Scientist: An arginine on a loop of glucose 1-dehydrogenase marks the site this nanobody faces, with prolines and glutamates nearby.

The target sequence is: MYDFENTVALVTGAGSGIGRATATRFAAEGATVVVADIDTTGGPATVEQIAADDGDATFVEVDTSESDSIAALVEATLDEYGRLDYAVNNAAIGNTPAPLPEIDEDEWARVLDVNQTGVWAGMKHEIPALSDSGGGAIVNVSSKAGLRGSPGRSPYAASKHGVVGLTRTAALETATEGVRVNAVCPTIVETPALASMSEAERTAVVEEVPMERAASPDEVASAVVWLCSDEASFVTGHALPVDGGETQQ

The starting nanobody is: QVQLVESGGGSVQPGESLRLSCQASGRYPFLNTMAWYRQAPGKQRELVARILRAGKARYGDSAWGRFTISRDNTRNTVYLQMTSLNVEDTAVYYCNGLQTNESPDFKAYFYWGRGTQVTVSS

The two are predicted to dock like this:
Amino acid sequence: MYDFENTVALVTGAGSGIGRATATRFAAEGATVVVADIDTTGGPATVEQIAADDGDATFVEVDTSESDSIAALVEATLDEYGRLDYAVNNAAIGNTPAPLPEIDEDEWARVLDVNQTGVWAGMKHEIPALSDSGGGAIVNVSSKAGLRGSPGRSPYAASKHGVVGLTRTAALETATEGVRVNAVCPTIVETPALASMSEAERTAVVEEVPMERAASPDEVASAVVWLCSDEASFVTGHALPVDGGETQQ
Amino acid sequence: QVQLVESGGGSVQPGESLRLSCQASGRYPFLNTMAWYRQAPGKQRELVARILRAGKARYGDSAWGRFTISRDNTRNTVYLQMTSLNVEDTAVYYCNGLQTNESPDFKAYFYWGRGTQVTVSS
Repeated sequence: MYDFENTVALVTGAGSGIGRATATRFAAEGATVVVADIDTTGGPATVEQIAADDGDATFVEVDTSESDSIAALVEATLDEYGRLDYAVNNAAIGNTPAPLPEIDEDEWARVLDVNQTGVWAGMKHEIPALSDSGGGAIVNVSSKAGLRGSPGRSPYAASKHGVVGLTRTAALETATEGVRVNAVCPTIVETPALASMSEAERTAVVEEVPMERAASPDEVASAVVWLCSDEASFVTGHALPVDGGETQQ
Repeated sequence: QVQLVESGGGSVQPGESLRLSCQASGRYPFLNTMAWYRQAPGKQRELVARILRAGKARYGDSAWGRFTISRDNTRNTVYLQMTSLNVEDTAVYYCNGLQTNESPDFKAYFYWGRGTQVTVSS
């Protein structure tokens, strides 16, 4: 449907889940994809899946908690392909649920480093590359936890709210440079763990979702790719819920 | 990590009422969803009612119109008000709780109480 021929897309956290589905979808639409992840098993597996469907992808190891690692990732992308057209900042980690005063300080710092600082550092290096390539789009993967409170998850929720704030700010600054910046805010997404649950357990897990199911990774990837496409050419600074109505309650 | 303790069970005559309660305790007893299930002798465990933290409730077929679920989030307690009881309501009633994470590594934790007996006999 979209014309991504001769474009380069960079996806972090692309070794599994939403990131893998997103990288796969860009490749299926004709983009060359840089599959970036700290997971040196899952990342190459995504590249192999893309190659099996005659897509074009390469793996680059990245630690999004380290700004120099992100800089090297963007530099490698430009060295190999000469351009960057789309960037998807998807790498994230969660925290063990606990009341806010009981959250471990090292866990607090690590979640913010990966989820919030990593997105800032991603955009820090991606925006100049996109602008120098004639413009493009960034999608940051936030969460429903970036739009509402999430008891027990103060580091995760803070980091995902920070991603939305960064998205809105970057979009305003880059509007005249032809770089659009948006976020997606997914709810629970289908995983092998969720698929293996009994029907009763699955029903309980998704009961807060008005559509009464988890999103598929492909459903989130479709929203990401649409936001990057020319079909969304006047959409910037938006935090799009992909949550089956959950945050509207 | 979360312990669920039921109370309020007992023996009653047909047409009478009972109120069950279940309190969650532990290090972090925050539960996204709390529920009542029941199991009659020789039968499979079935959902009676489920309630979200915001108060939205869902009822199983056997409970429709006769039972009301509610929760007190400040006390981490769920209640089941049972009215118009009949012999077929005789069962062990189990409290259930669900705690989920909202992270890329999704996890769900299901907790069960030990049950409380409800007996309806004439």

How do they meet?

Colleague: All structures and binding effects here are computed estimates, with no experiment behind them. Numbering runs sequentially along each chain, not by an antibody scheme. That target arginine, Arg153, hydrogen bonds to the backbone of the binder's CDR3, a loop that also reaches target Tyr156, Ile188 and Val205. CDR1 lies against target Pro97, Pro99 and Pro151, while CDR2 meets target Glu207 and Glu208. Each candidate is built on the best design so far, the incumbent.

Scientist: Does Thr100Glu with Phe106Tyr improve recognition of the target?

Colleague: No, predicted recognition is about the same, and the starting design stays. In CDR3, Glu100 keeps threonine's hydrogen bond to target Arg153, which uses the binder's backbone and so needs no particular side chain. Binder Tyr106 rests against target Ile188 and Val205 as phenylalanine does, suggesting room for the added hydroxyl.

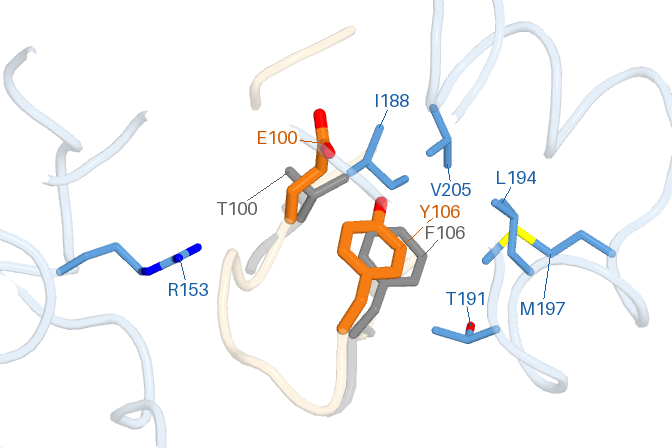
Thr100Glu and Phe106Tyr near target Arg153, Ile188 and Val205, with old side chains gray, new ones orange and target residues blue. Here and below, any dashes link polar atoms that lie close in one sampled model; the description keeps to bonds found in a majority of the models.

Scientist: Explain what Asn32Tyr and Ala108Ile do to binding.

Colleague: They impair predicted binding, so neither is kept. In CDR1, Asn32 grazes target Glu208, whereas tyrosine finds no lasting partner. In CDR3, Ile108 turns alanine's faint touch on target Met197 into packing. But the binder shifts, and its Phe30 leaves target Pro151, which may outweigh that local gain.

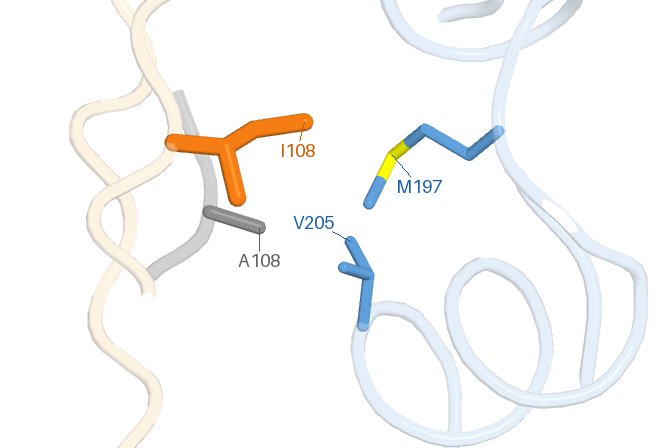
Ala108Ile beside target Met197 and Val205.

Scientist: Indicate whether Leu98Arg with Phe106Arg raises, lowers or preserves binding.

Colleague: It lowers predicted binding sharply, and the incumbent stays. Binder Leu98 covers target Ala204 and Val205, and binder Phe106 covers target Ile188 and Val205. The candidate cannot be placed reliably, so its contacts are unknown. Burying charged groups on this nonpolar patch is plausibly costly.

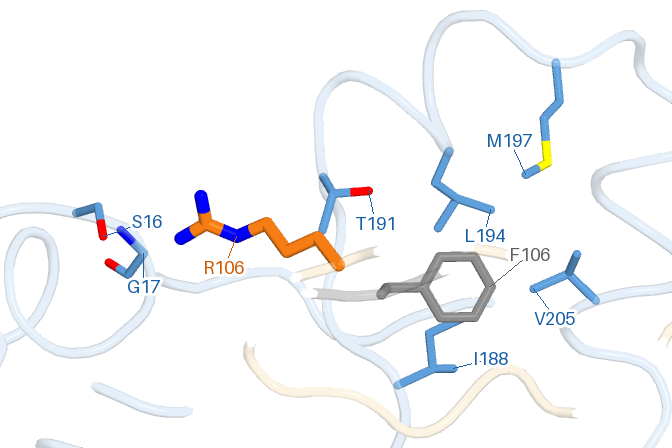
Phe106Arg with target Ile188, Met197 and Val205.

Scientist: Could you tell me whether Leu98Ala and Phe110Asp improve affinity?

Colleague: No, predicted affinity drops steeply, and both are discarded. Again no dependable binding geometry emerges. Alanine removes much of the side chain that meets target Ala204 and Val205, while aspartate replaces a CDR3 ring lying against target Glu201. Lost packing and repulsion between acids are both possible causes.

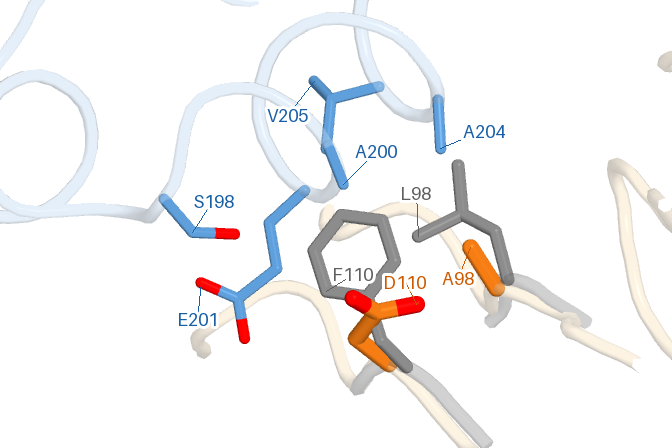
Leu98Ala and Phe110Asp near target Glu201, Ala204 and Val205.

Scientist: Do Asn32Asp, Thr100Phe and Ser103Gly confer better recognition?

Colleague: Yes, modelled recognition improves, making this the incumbent. Binder Asp32 trades asparagine's glancing contact with target Glu208 for a salt bridge to target Arg153. Binder Phe100 keeps the backbone bond to that arginine, and binder Glu102 now pairs with it too. Binder Gly103, like serine, only brushes target Tyr156. In CDR1, Phe30 gains contact with target Pro99 and Gly152 as Tyr28 loosens its hold. Matching the arginine's charge is an attractive explanation, but no change is isolated.

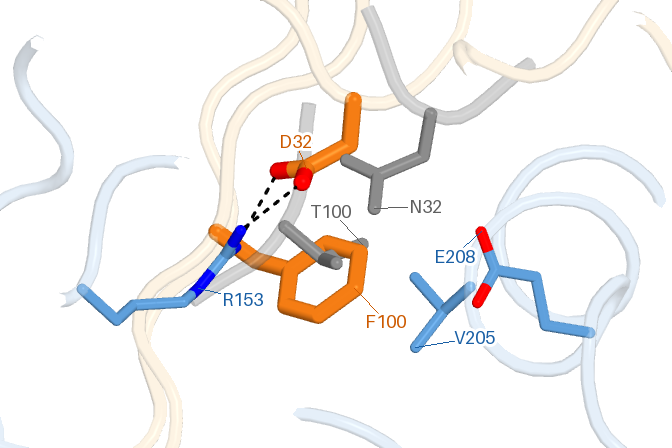
Asn32Asp and Thr100Phe with target Arg153, Val205 and Glu208.

Scientist: What do Asn101Phe and Pro104Arg do to binding?

Colleague: They enhance predicted binding, and both carry forward. In CDR3, Asn101 only skims the target, whereas phenylalanine lies along the target loop of Gly94, Asn95 and Thr96. Binder Arg104 keeps proline's contact with target Ala92, and adds hydrogen bonds to the target's Gly13 backbone and Ser16, plus a salt bridge to its Asp37. Arginine's long reach and positive, hydrogen-donating tip seem well suited there.

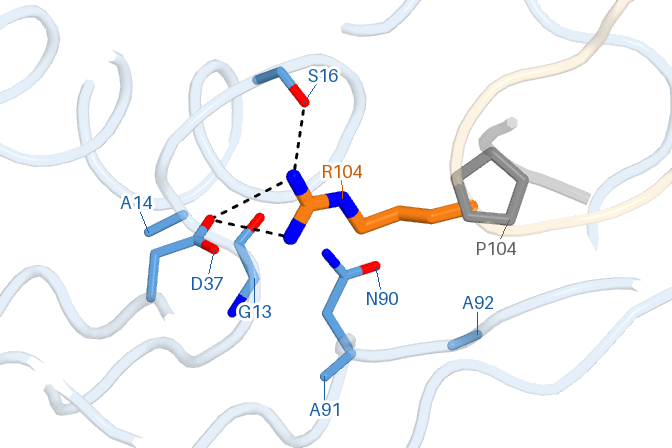
Pro104Arg among target Gly13, Ser16, Asp37 and Ala92.

Scientist: Do Leu52Phe, Phe101Asp and Arg104Glu raise, lower or preserve binding?

Colleague: They lower predicted binding greatly, so the incumbent stands. Binder Glu104 retains contact with target Ala92 but loses arginine's polar bonds, and may be repelled by target Asp37. Binder Asp101 hardly reaches the loop that phenylalanine covers. In CDR2, Phe52 extends leucine's contact with target Glu208 to Glu207, apparently without compensating.

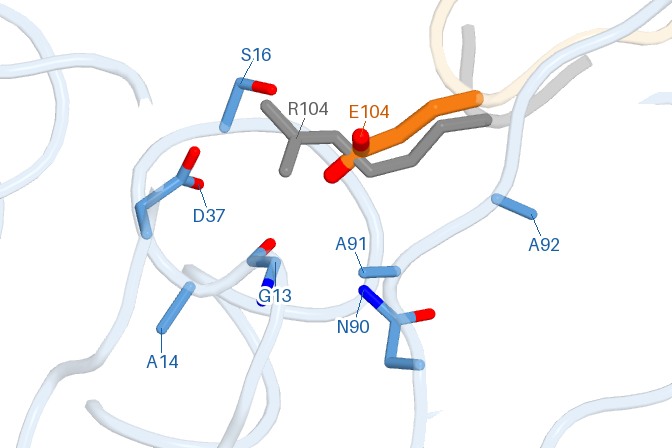
Arg104Glu among target Gly13, Ser16, Asp37 and Ala92.

Scientist: Tell me whether Tyr28Phe, Phe30Leu and Phe100Tyr improve affinity.

Colleague: No, computed affinity falls a long way, and none is kept. Binder Phe30 spans the target's Pro97 to Pro99, Pro151 and Gly152, while leucine merely grazes Pro151. Binder Phe28 takes over that surface, leaving tyrosine's place at target Thr96. Binder Tyr100 keeps the backbone bond but exchanges target Val205 for Ile188. Flat rings stack well on prolines, so losing the ring at 30 may matter, though the other changes could contribute.

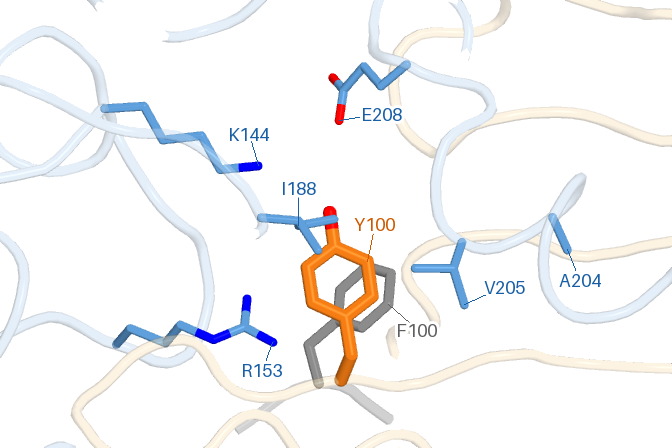
Phe100Tyr near target Arg153, Ile188 and Val205.

Scientist: Does Phe30Pro with Asp32Asn improve recognition?

Colleague: No, predicted recognition is far worse, and the incumbent remains. Binder Pro30 has no stable contact with the proline-rich patch, and binder Asn32 gives up the salt bridge to target Arg153. The nanobody repositions, also losing its backbone bond to that arginine. This suggests that CDR1 helps hold the whole interface in register.

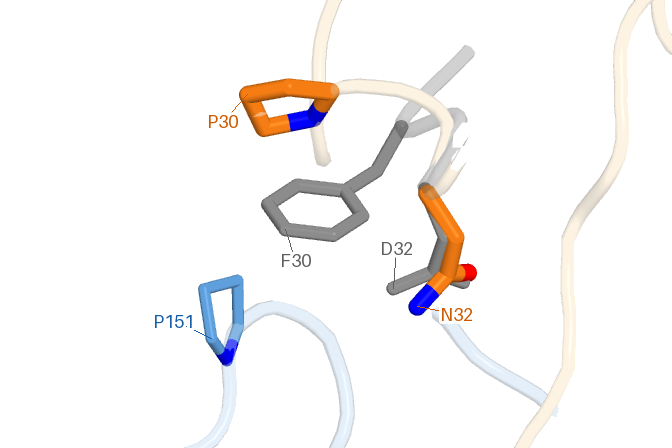
Phe30Pro and Asp32Asn with target Pro151, the old binder laid onto the new pose.

Scientist: Explain how Tyr28Arg and Glu102Pro affect binding.

Colleague: They leave predicted binding essentially unchanged, so the pair is not adopted. Binder Arg28 stays on target Thr96 and adds salt bridges to target Asp104 and Glu107. Binder Pro102 still lies against target Arg153 and Tyr156 and gains a backbone hydrogen bond with target Gly94, but loses glutamate's salt bridge to the arginine. Binder Phe101 also slips off target Gly94 and Asn95. Gains and losses may cancel.

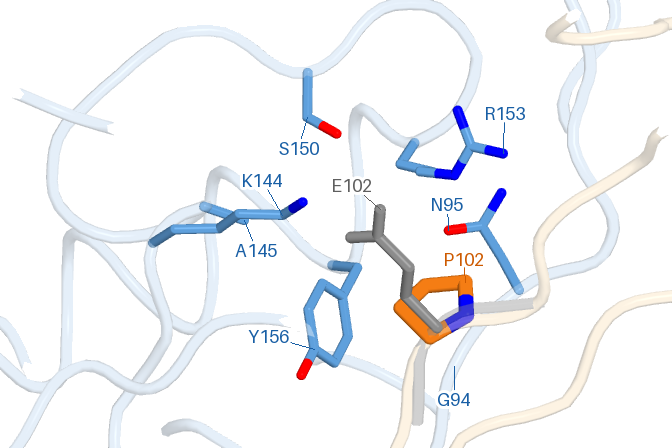
Glu102Pro near target Gly94, Arg153 and Tyr156.

Scientist: Indicate whether Leu52Ser and Phe110Tyr raise, lower or preserve binding.

Colleague: They lower it in the prediction and are dropped. Binder Ser52 loses leucine's packing against target Glu208. Binder Tyr110 keeps target Met197 and Glu201 and hydrogen bonds to the latter's backbone, but loses target Val205. The new polar bond seemingly fails to repay the lost packing.

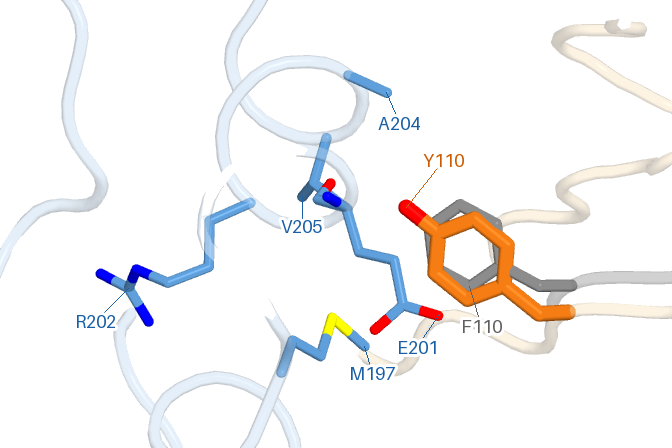
Phe110Tyr beside target Met197, Glu201 and Val205.

Scientist: Could you say whether Tyr28Phe with Leu52Ser improves affinity?

Colleague: No, expected affinity drops heavily, leaving the incumbent in place. Binder residue 28 moves from target Thr96 onto Pro97, Ala98 and Pro99, which binder Phe30 vacates as the nanobody shifts. Binder Ser52 this time keeps leucine's partner, target Glu208, and hydrogen bonds to it. Both candidates carrying Phe28 put it on the proline patch, so it may compete with residue 30, although it never appears alone.

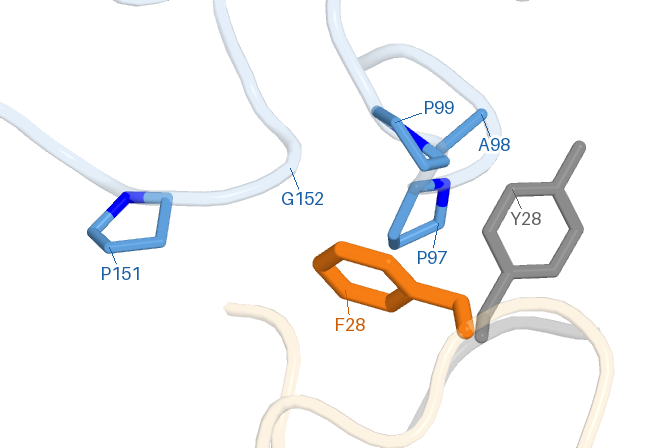
Tyr28Phe with target Pro97, Ala98 and Pro99, the old binder laid onto the new pose.

Scientist: Do Phe100Met and Arg104Leu confer improved recognition?

Colleague: No, modelled recognition worsens, and neither carries forward. Binder Met100 still meets target Val205, but the binder sits differently and the backbone bond to target Arg153 is gone. Binder Leu104 only brushes target Ala92, Ile93 and Tyr156. Its hydrocarbon side chain cannot replace arginine's bonds to target Gly13, Ser16 and Asp37, which probably contributes.

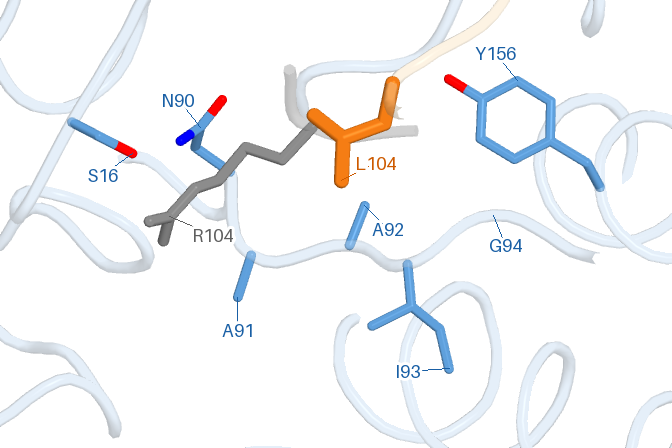
Arg104Leu near target Ser16, Ala92, Ile93 and Tyr156.

Scientist: What do Tyr28Arg and Arg53Tyr do to binding?

Colleague: They enhance predicted binding, and this becomes the incumbent. Where tyrosine rests only on target Thr96, binder Arg28 adds target Ala98 and salt bridges to target Asp104 and Glu107. In CDR2, Arg53 has no consistent partner, whereas Tyr53 lies against target Pro151. Binder Lys56 also pairs with target Glu208. Since Arg28 brings no net gain alongside Pro102, the benefit could come from Tyr53, from Arg28 with binder Glu102 retained, or both.

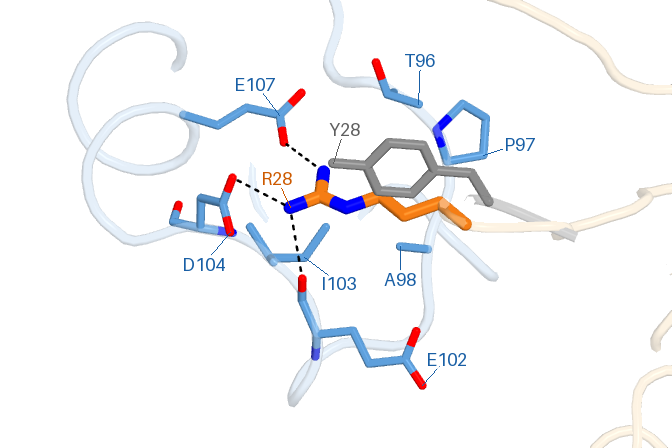
Tyr28Arg with target Thr96, Ala98, Asp104 and Glu107.

Scientist: Do Phe30Asn, Leu98Trp and Glu102Ala raise, lower or preserve binding?

Colleague: They lower predicted binding drastically and are not kept. No trustworthy arrangement results, so only the old contacts offer clues. Asparagine removes the ring on target Pro97 and Pro151, tryptophan may crowd target Ala204 and Val205, and alanine shortens the side chain against target Arg153 and Tyr156.

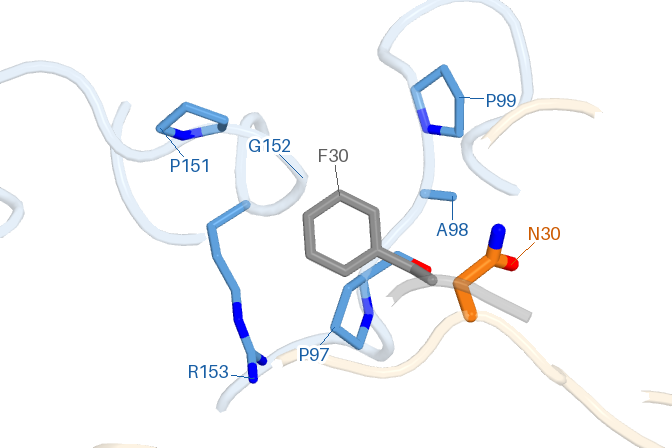
Phe30Asn near target Pro97, Ala98, Pro151 and Gly152.

Scientist: Which design is best overall?

Colleague: The one carrying Tyr28Arg, Asn32Asp, Arg53Tyr, Thr100Phe, Asn101Phe, Ser103Gly and Pro104Arg. It is predicted to bind far better than the start, with a confidently modelled interface.

Its sequence is: QVQLVESGGGSVQPGESLRLSCQASGRRPFLDTMAWYRQAPGKQRELVARILYAGKARYGDSAWGRFTISRDNTRNTVYLQMTSLNVEDTAVYYCNGLQFFEGRDFKAYFYWGRGTQVTVSS

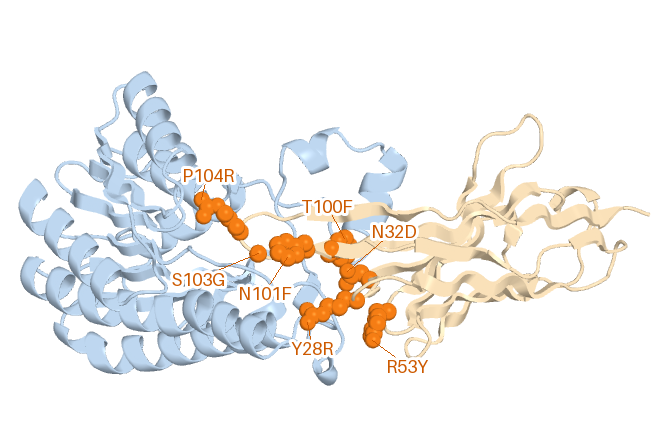
The final complex, with the target pale blue, the binder pale orange and side chains that differ from the start as orange spheres.

Scientist: What does this target want from a binder?

Colleague: The predictions favor matched charges: binder Asp32 at target Arg153, binder Arg104 at target Asp37, binder Arg28 at target Asp104 and Glu107, and binder Arg50 and Lys56 at target Glu207 and Glu208. They also favor rings on the target's proline- and glycine-bearing loops, supplied by binder Phe30, Tyr53 and Phe101. The surface around target Val205 takes nonpolar binder side chains, namely Leu98, Phe100, Phe106 and Phe110, with the backbone at 100 bonded to target Arg153.

Because the changes come in groups, individual preferences are inferences. Still, the predictions argue against charge on the Val205 patch and, in the binder, against a much smaller or larger residue at 98, losing the ring at 30, phenylalanine at 28, serine at 52, and an acidic or purely hydrocarbon side chain at 104.